A leucine on one strand of the target lies in the middle of this binding site, where framework and loop residues of the starting nanobody (VHH) converge. The target is a DUF3037 domain-containing protein from the Terrabacteria group.

Target sequence: MPDLHSFDYTIVRVVPRPERGECVNVGVILYSREANFLGGIVEPDWTRIAALDPTLDHDEIARQLQYLENVIAGEKSAGPIAQMPASKRFHWLSGPRSTVVQVSPMHSGLTDDPEASLRRLVKTMVKV

Starting nanobody: QVQLVETGGGLVQAGGSLRLSCAASGNISSIDAMGWFRQAPGKQRELVAAILSNGRTYYADSVKGRFTISRDNTKGSVYLQMNSLKPEDTAVYYCAADEFGGGSYEFDYWGRGTQVTVSS

In silico complex, binder last:
């Protein structure tokens, strides 16, 4: 049987006006130190994003989401954050931002397969 | 709906022991994972120990060998025996539970927490 590991995750959100409390979930980032796993899946639904606020800059949001994916993957060409160890990359990824792309509060769980947990969370938290 | 109620917290000297209890009520037949998180002031909440309905357990490295989790599936109760307590174990301890998840548990149900204080 695979070992059980703790993990942390955060939800990636598009939040046009945070004072209104409205958002669209667009991804999940999941980290398990014990399983040596940092992963993420970013799947924006541009129809839902546009319905939330049609004035949003699609290209800017797409660039921000691509940068998050590069940091998750540790893509060295994405700059110094992406070159950090996974624990520090996740700390940065899960931190507060002053942009329309935000993250949820961190949550913790238990898994014997972090990659499967990531896919399940995307299914339940991001997809309709 | 599942409701969780913790008991057994308190003040204890370093090296001492406490036993935490958590009673689940409501639709407990759907619960697979039960466990304990803790949160010290200024720190993030962390998973301490968990037990699945099939008896599999998890322990954080910081508590292995000192803490033992156990479970009564018929009562919907989970217990945490905490031995050899250290000041670093001081925190609010939360009972948490999750429904069947196929090996993945995000803990949707939470108790209100019970304070554990370990004095040096």

All structures and outcomes here are model predictions, untested by experiment. Numbering runs sequentially along each chain, not by an antibody scheme, and residues are the binder's unless assigned to the target. The central leucine is target L110. Each trial modifies the incumbent, the best design so far, and is judged against it.

What does Y58L do in CDR2, where the tyrosine lies against target L4, H5, S6, E34 and L110 and hydrogen-bonds to target S6 and E34?

Result: Computed binding goes up, and the change is kept. Leucine retains the packing except with target L110, but lacks the hydrogen bonds. Elsewhere, several contacts disappear, while framework Q44 moves from target M106 to target H91 and S94, and R45 hydrogen-bonds to target S108. The gain may reflect this wider adjustment more than the leucine itself.

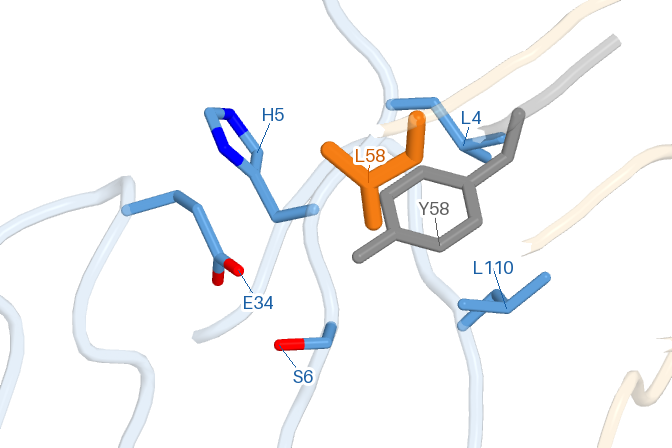
Y58L beside target L4, H5, S6, E34 and L110, with the old side chain gray, the new one orange and target residues blue. Dashes in these pictures mark polar contacts in a single prediction; the discussion ignores those that don't recur across predictions.

What follows from S53G+D98A+G101A, at one CDR2 and two CDR3 positions that have no steady contact with the target?

Result: The variant comes out ahead in the prediction and becomes the incumbent. The new residues make no steady contact either, but the G102 backbone now hydrogen-bonds to target R120, and S104 rests against target F7 and T111. R56 loses its salt bridge to target D112. An indirect effect on loop shape is plausible, though no single change can be credited.

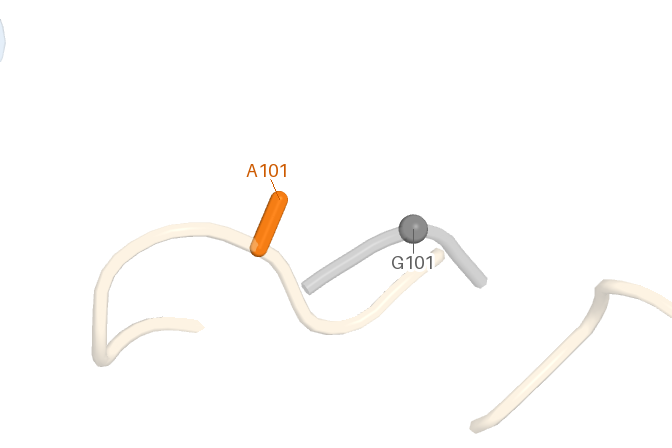
G101A, with the old binder laid onto the new pose and no target residue close enough to draw.

How does S104A+E106L fare in CDR3, where the serine contacts target F7 and T111 and the glutamate grazes target Y9, S108, G109 and L121?

Result: The pair is predicted to be beneficial and is carried forward. A104 keeps target F7, and L106 lightly touches target F7, S108, G109 and L121. With little new packing, the benefit may come from removing a charge and a hydroxyl from a largely hydrophobic patch, where polar groups shed water at a cost.

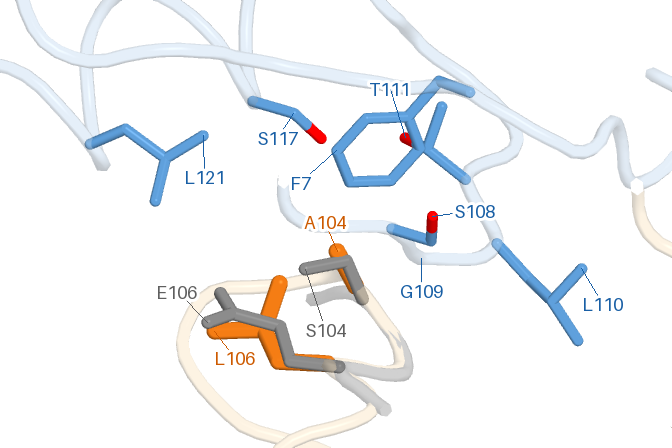
S104A+E106L among target F7, S108, G109, T111 and L121.

Does F100Y matter, adding a hydroxyl to a CDR3 ring that has no lasting target contact?

Result: It is predicted to be neutral, and the incumbent stays. Tyrosine also finds no target partner, which probably explains the indifference.

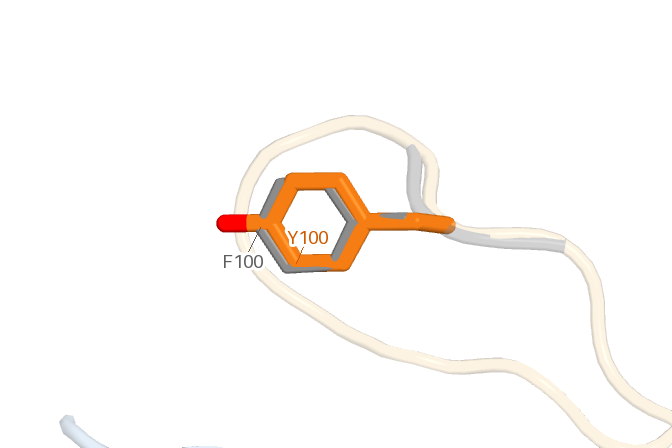
F100Y, with no target residue near enough to show.

What happens with G103A+Y105F+L106Y+F107S in CDR3? G103 skims target T111, D112, S117 and R120, and L106 brushes the patch around target F7. Y105 and F107 form backbone hydrogen bonds with target L110 and S108 respectively, and together cover target S108 to L110.

Result: Computed binding goes down sharply, and the set is dropped. The variant cannot be placed reliably on the target, so its contacts are unknown. Losing the F107 ring or crowding position 106 could be responsible, but the changes cannot be separated.

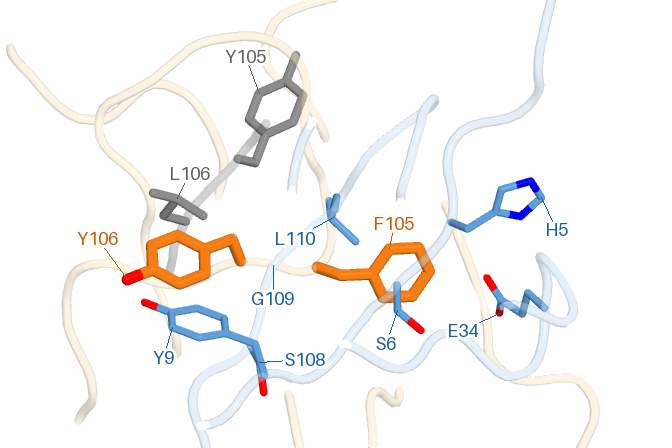
L106Y and Y105F, laid onto the earlier design's pose, near target S6, Y9, S108, G109 and L110.

What about N54S+G102A, where N54 in CDR2 has no steady partner and the G102 backbone hydrogen-bonds to target R120?

Result: The prediction is about level, so neither change is kept. A102 only brushes target R120, and the hydrogen bond is gone, suggesting that this bond contributes little.

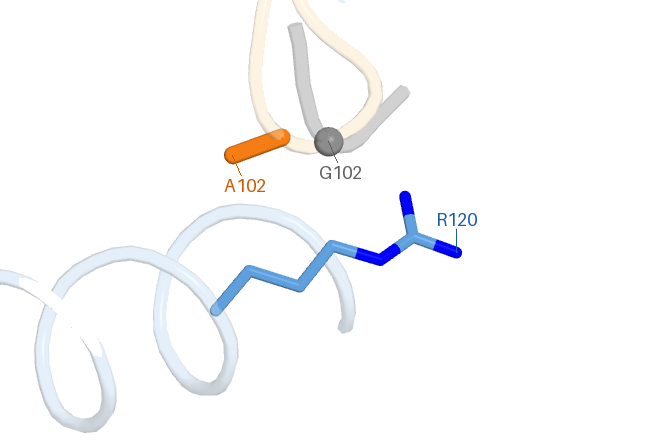
G102A next to target R120.

How does G53I+L58D+A101D+A104S compare? G53 and A101 make no steady contact, L58 by now rests only on target L4, and A104 lies against target F7.

Result: The combination is predicted to be tolerated, with no gain to displace the incumbent. D101 forms a salt bridge with target R120, and S104 adds a hydrogen bond to target S117, but D58 puts a negative charge near target E34. Attraction and repulsion may cancel. I53 finds no partner.

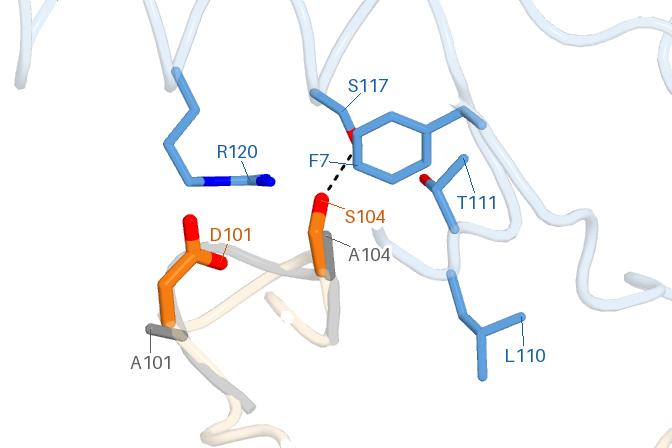
A104S and A101D with target F7, L110, T111, S117 and R120.

What is the effect of R56K+G103E+Y105F+F107L? R56 in CDR2 leans on target L4, G103 grazes the region around target S117, and the two aromatic residues line target S108 to L110.

Result: This is a far poorer predicted binder and is discarded. F105 and L107 preserve the backbone pairing, and E103 gains backbone hydrogen bonds to target T111 and S117. However, K56 scarcely reaches target P2 and L4, and framework F37, Q44 and R45 each lose a contact. A smaller side chain at 107 may loosen the neighbouring framework, though the contacts do not single out a cause.

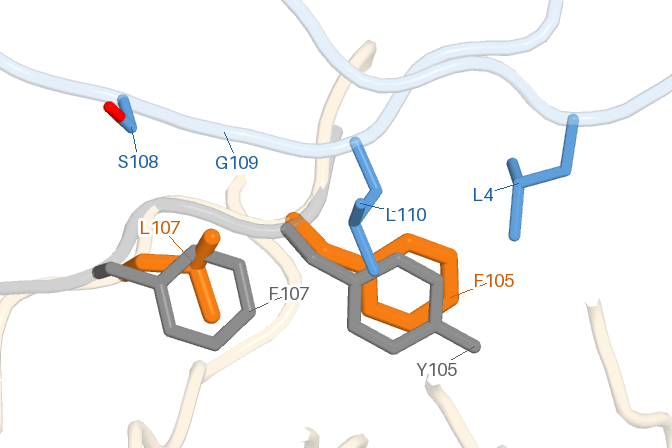
Y105F and F107L against target L4, S108, G109 and L110.

Where does R56Y+L106M lead, given that the arginine contacts target L4 and the leucine sits loosely by target F7, S108, G109 and L121?

Result: Computed binding hardly moves, and the incumbent remains. Y56 settles on target M1 and M106 on target Y9, while L58 trades target L4 for target L110. These look like exchanges of similar value.

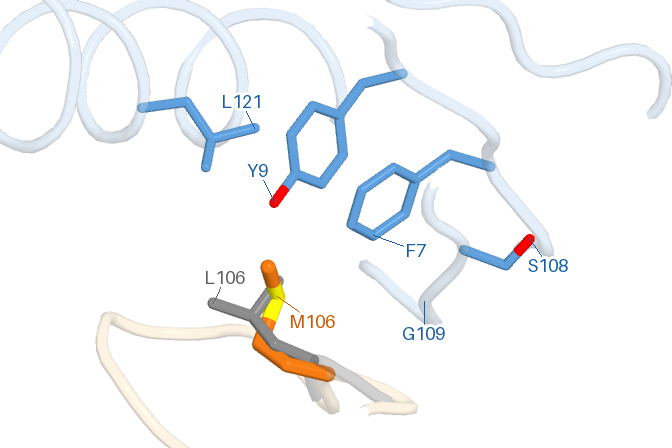
L106M amid target F7, Y9, S108, G109 and L121.

What does Y105S do alone, replacing a residue that both covers target L110 and pairs with its backbone?

Result: The change is predicted to be damaging and is not adopted. Serine keeps the backbone hydrogen bond but loses the packing on target L110, and small contact shifts follow at A50, R56 and L58. This suggests that backbone pairing is only part of the role of position 105, and that covering the hydrophobic leucine also counts.

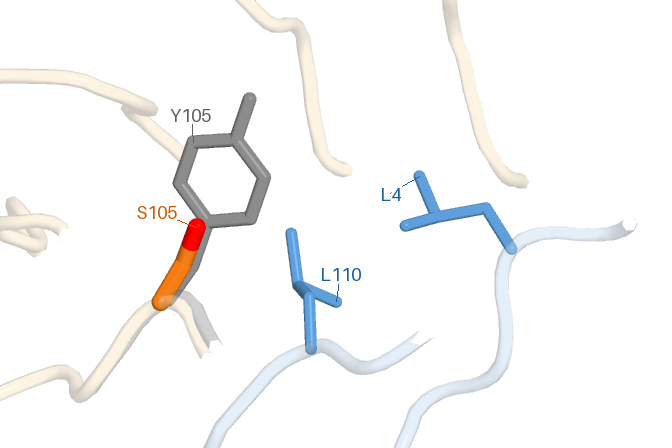
Y105S beside target L4 and L110.

Does N54S make a difference by itself, at a CDR2 position without a steady target contact?

Result: The variant draws level in the prediction, and N54 stays. Serine does not engage the target either, consistent with a position outside the interface.

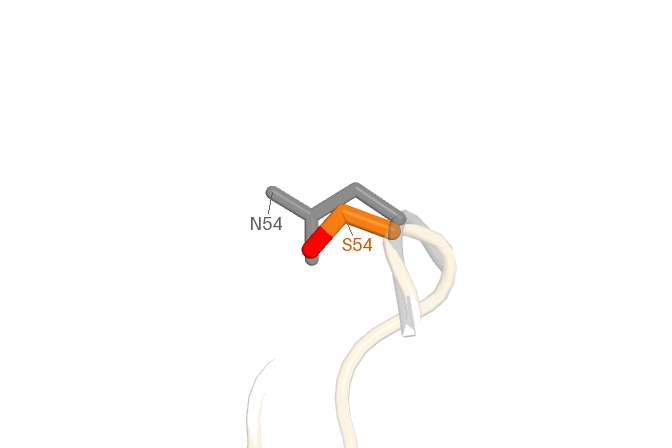
N54S, with no target residue within drawing range.

What comes of L58Y+E99I+F100Y+A101G? L58 touches target L4, while the three CDR3 residues have no lasting partners.

Result: The set is predicted to be neutral and is left aside. Y58 adds packing on target E34 and L110 and a hydrogen bond to that glutamate, and the other new residues remain unengaged. Q44 loses target H91, and R45 its bond to the target M106 backbone, so framework losses may offset the tyrosine's gains.

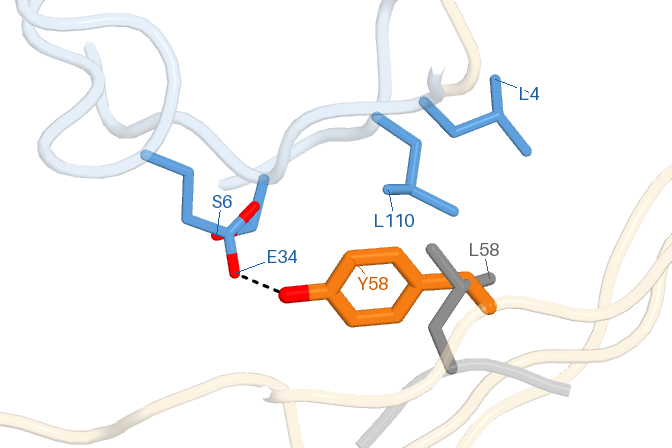
L58Y with target L4, S6, E34 and L110.

How does the design respond to L58W+G103E+F107S? L58 meets target L4, G103 lies lightly by target S117 and R120, and F107 spans target S108 to L110.

Result: It falls far behind in the prediction, and the incumbent holds. The pose shifts: S107 contacts target H107 and loses the backbone pairing with target S108, and R45 loses its hydrogen bonds. W58 packs broadly and E103 forms a salt bridge with target R120, yet these do not compensate. Losing F107 is a plausible cause, although G103E also recurs from an earlier steep drop.

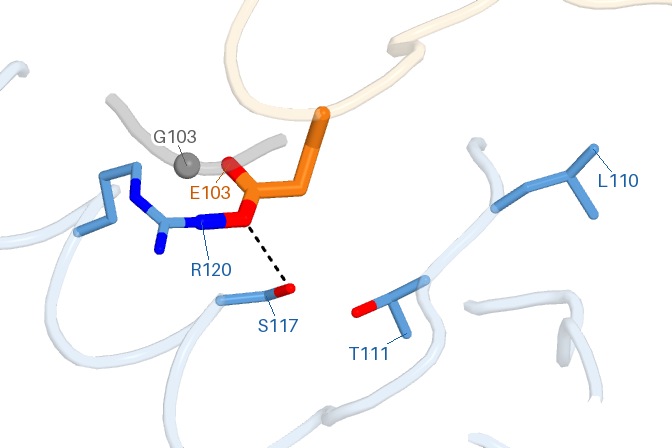
G103E near target L110, T111, S117 and R120, with the old binder laid onto the new pose.

What does G53S+L58Y+E99T bring, when of the three old residues only L58 has a steady contact, with target L4?

Result: Computed binding is essentially unchanged, and nothing is carried forward. Y58 again hydrogen-bonds to target E34 and reaches target L110, while the same Q44 and R45 contacts disappear. S53 and T99 stay unengaged. Tyrosine and leucine appear to support alternative arrangements of similar worth in this background.

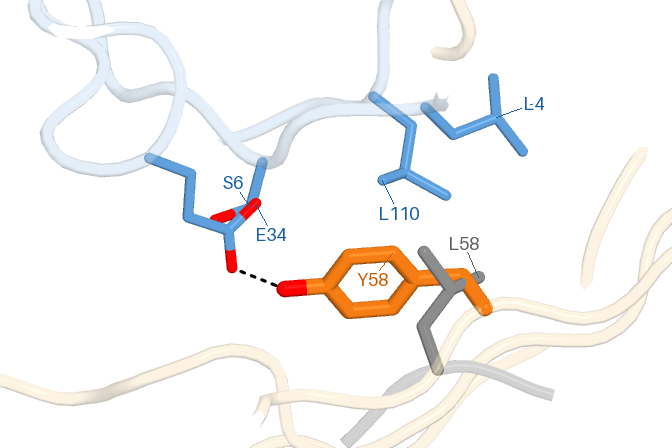
L58Y alongside target L4, S6, E34 and L110.

How does L58D+E99P turn out, replacing the leucine on target L4 and a CDR3 glutamate with no steady partner?

Result: The pair is predicted to be strongly deleterious and is rejected. D58 gives up the packing and sits near the like charge of target E34, while P99 makes no steady contact. Since L58D was tolerated in another combination, repulsion may not be the whole story. Proline could distort CDR3, and the earlier salt bridge from D101 is absent here.

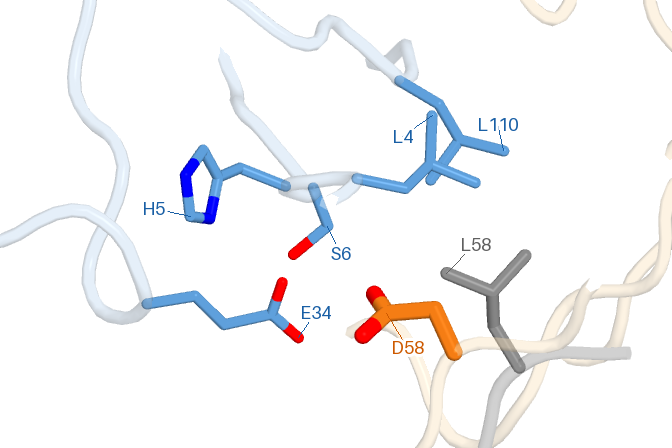
L58D among target L4, H5, S6, E34 and L110.

What happens with L52F+G103Y+L106D+F107L? L52 in CDR2 grazes target L4 and L110, G103 and L106 lie loosely near target S117 and F7 respectively, and F107 covers target S108 to L110.

Result: The variant is a much poorer predicted binder and is not retained. No dependable pose emerges, so contacts cannot explain the drop. Bulk at 103, a charge beside the hydrophobic patch at 106 and loss of the F107 ring are all candidates.

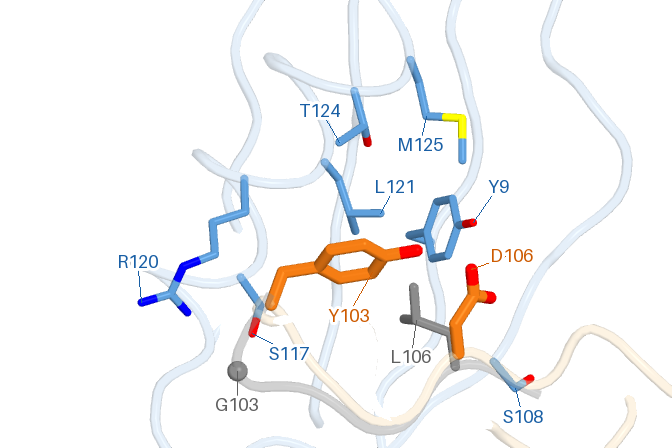
G103Y and L106D, laid onto the earlier design's pose, near target Y9, S108, S117, R120 and L121.

What does L58Y+F100Y+G102A+G103A do? L58 rests on target L4, F100 has no steady partner, the G102 backbone bonds to target R120, and G103 skims target T111, D112, S117 and R120.

Result: The combination is predicted to be advantageous and becomes the incumbent. A102 lies against target R120 and L121, while A103 touches target A116 and makes backbone hydrogen bonds to target T111 and S117. Y58 regains target E34 and L110, with the familiar framework losses, and Y100 remains free. Alanines may stiffen the loop while fitting closely against the target helix. The other three changes each appeared in neutral trials, which points to G103A or a joint effect, but no variant isolates it.

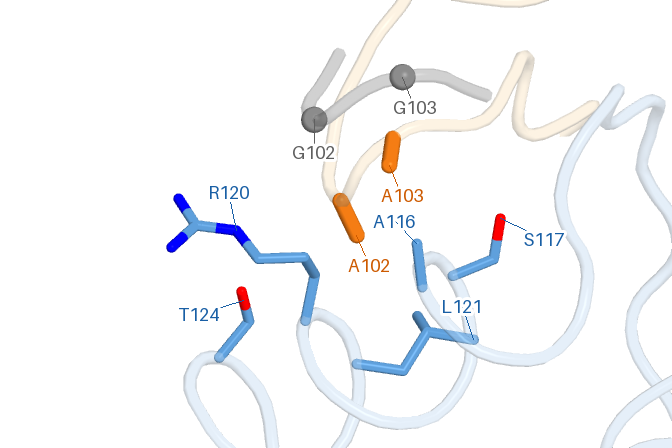
G103A and G102A against target A116, S117, R120, L121 and T124.

That design is the best overall and a far better predicted binder than the start, with a confidently modelled interface. It carries S53G+D98A+F100Y+G101A+G102A+G103A+S104A+E106L, with position 58 back at tyrosine.

Final sequence: QVQLVETGGGLVQAGGSLRLSCAASGNISSIDAMGWFRQAPGKQRELVAAILGNGRTYYADSVKGRFTISRDNTKGSVYLQMNSLKPEDTAVYYCAAAEYAAAAYLFDYWGRGTQVTVSS

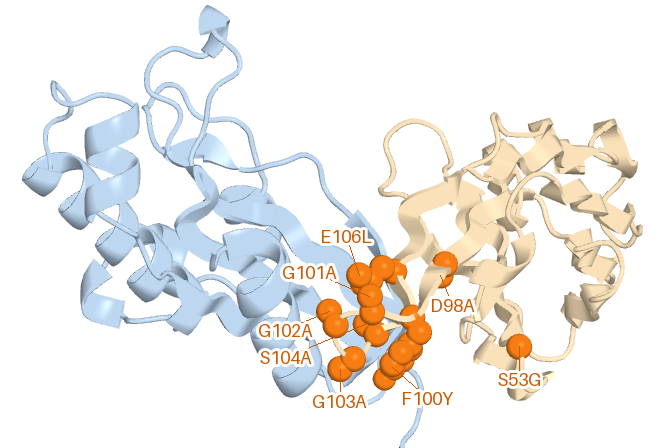
The whole final complex, with the target pale blue, the binder pale orange and side chains that differ from the start as orange spheres.

What, then, does this target want from a binder? The predictions favor a CDR3 that pairs its backbone with target S108 and L110 and covers that strand with aromatic side chains at 105 and 107. The evidence is direct for Y105, where serine lowers computed binding. Every variant lacking F107 falls far behind, though always with other changes present. Framework F37, R45 and L47 support the same strand.

Nearby, the predictions favor small residues, with alanines at 102 to 104 facing the target's A116 to L121 helix and its F7, and a nonpolar leucine or methionine at 106. In CDR2, tyrosine or leucine at 58 covers target L4, and arginine or tyrosine at 56 meets the target's N-terminus. Positions 54 and 100 accept the conservative changes tried.

The choices to avoid, judged only from combinations, are glutamate or tyrosine at 103, an acid or tyrosine at 106, aspartate at 58 beside target E34, and proline at 99. A salt bridge to target R120 brings no net predicted gain in either variant that forms one, so keeping the strand covered and the loop closely fitted comes first.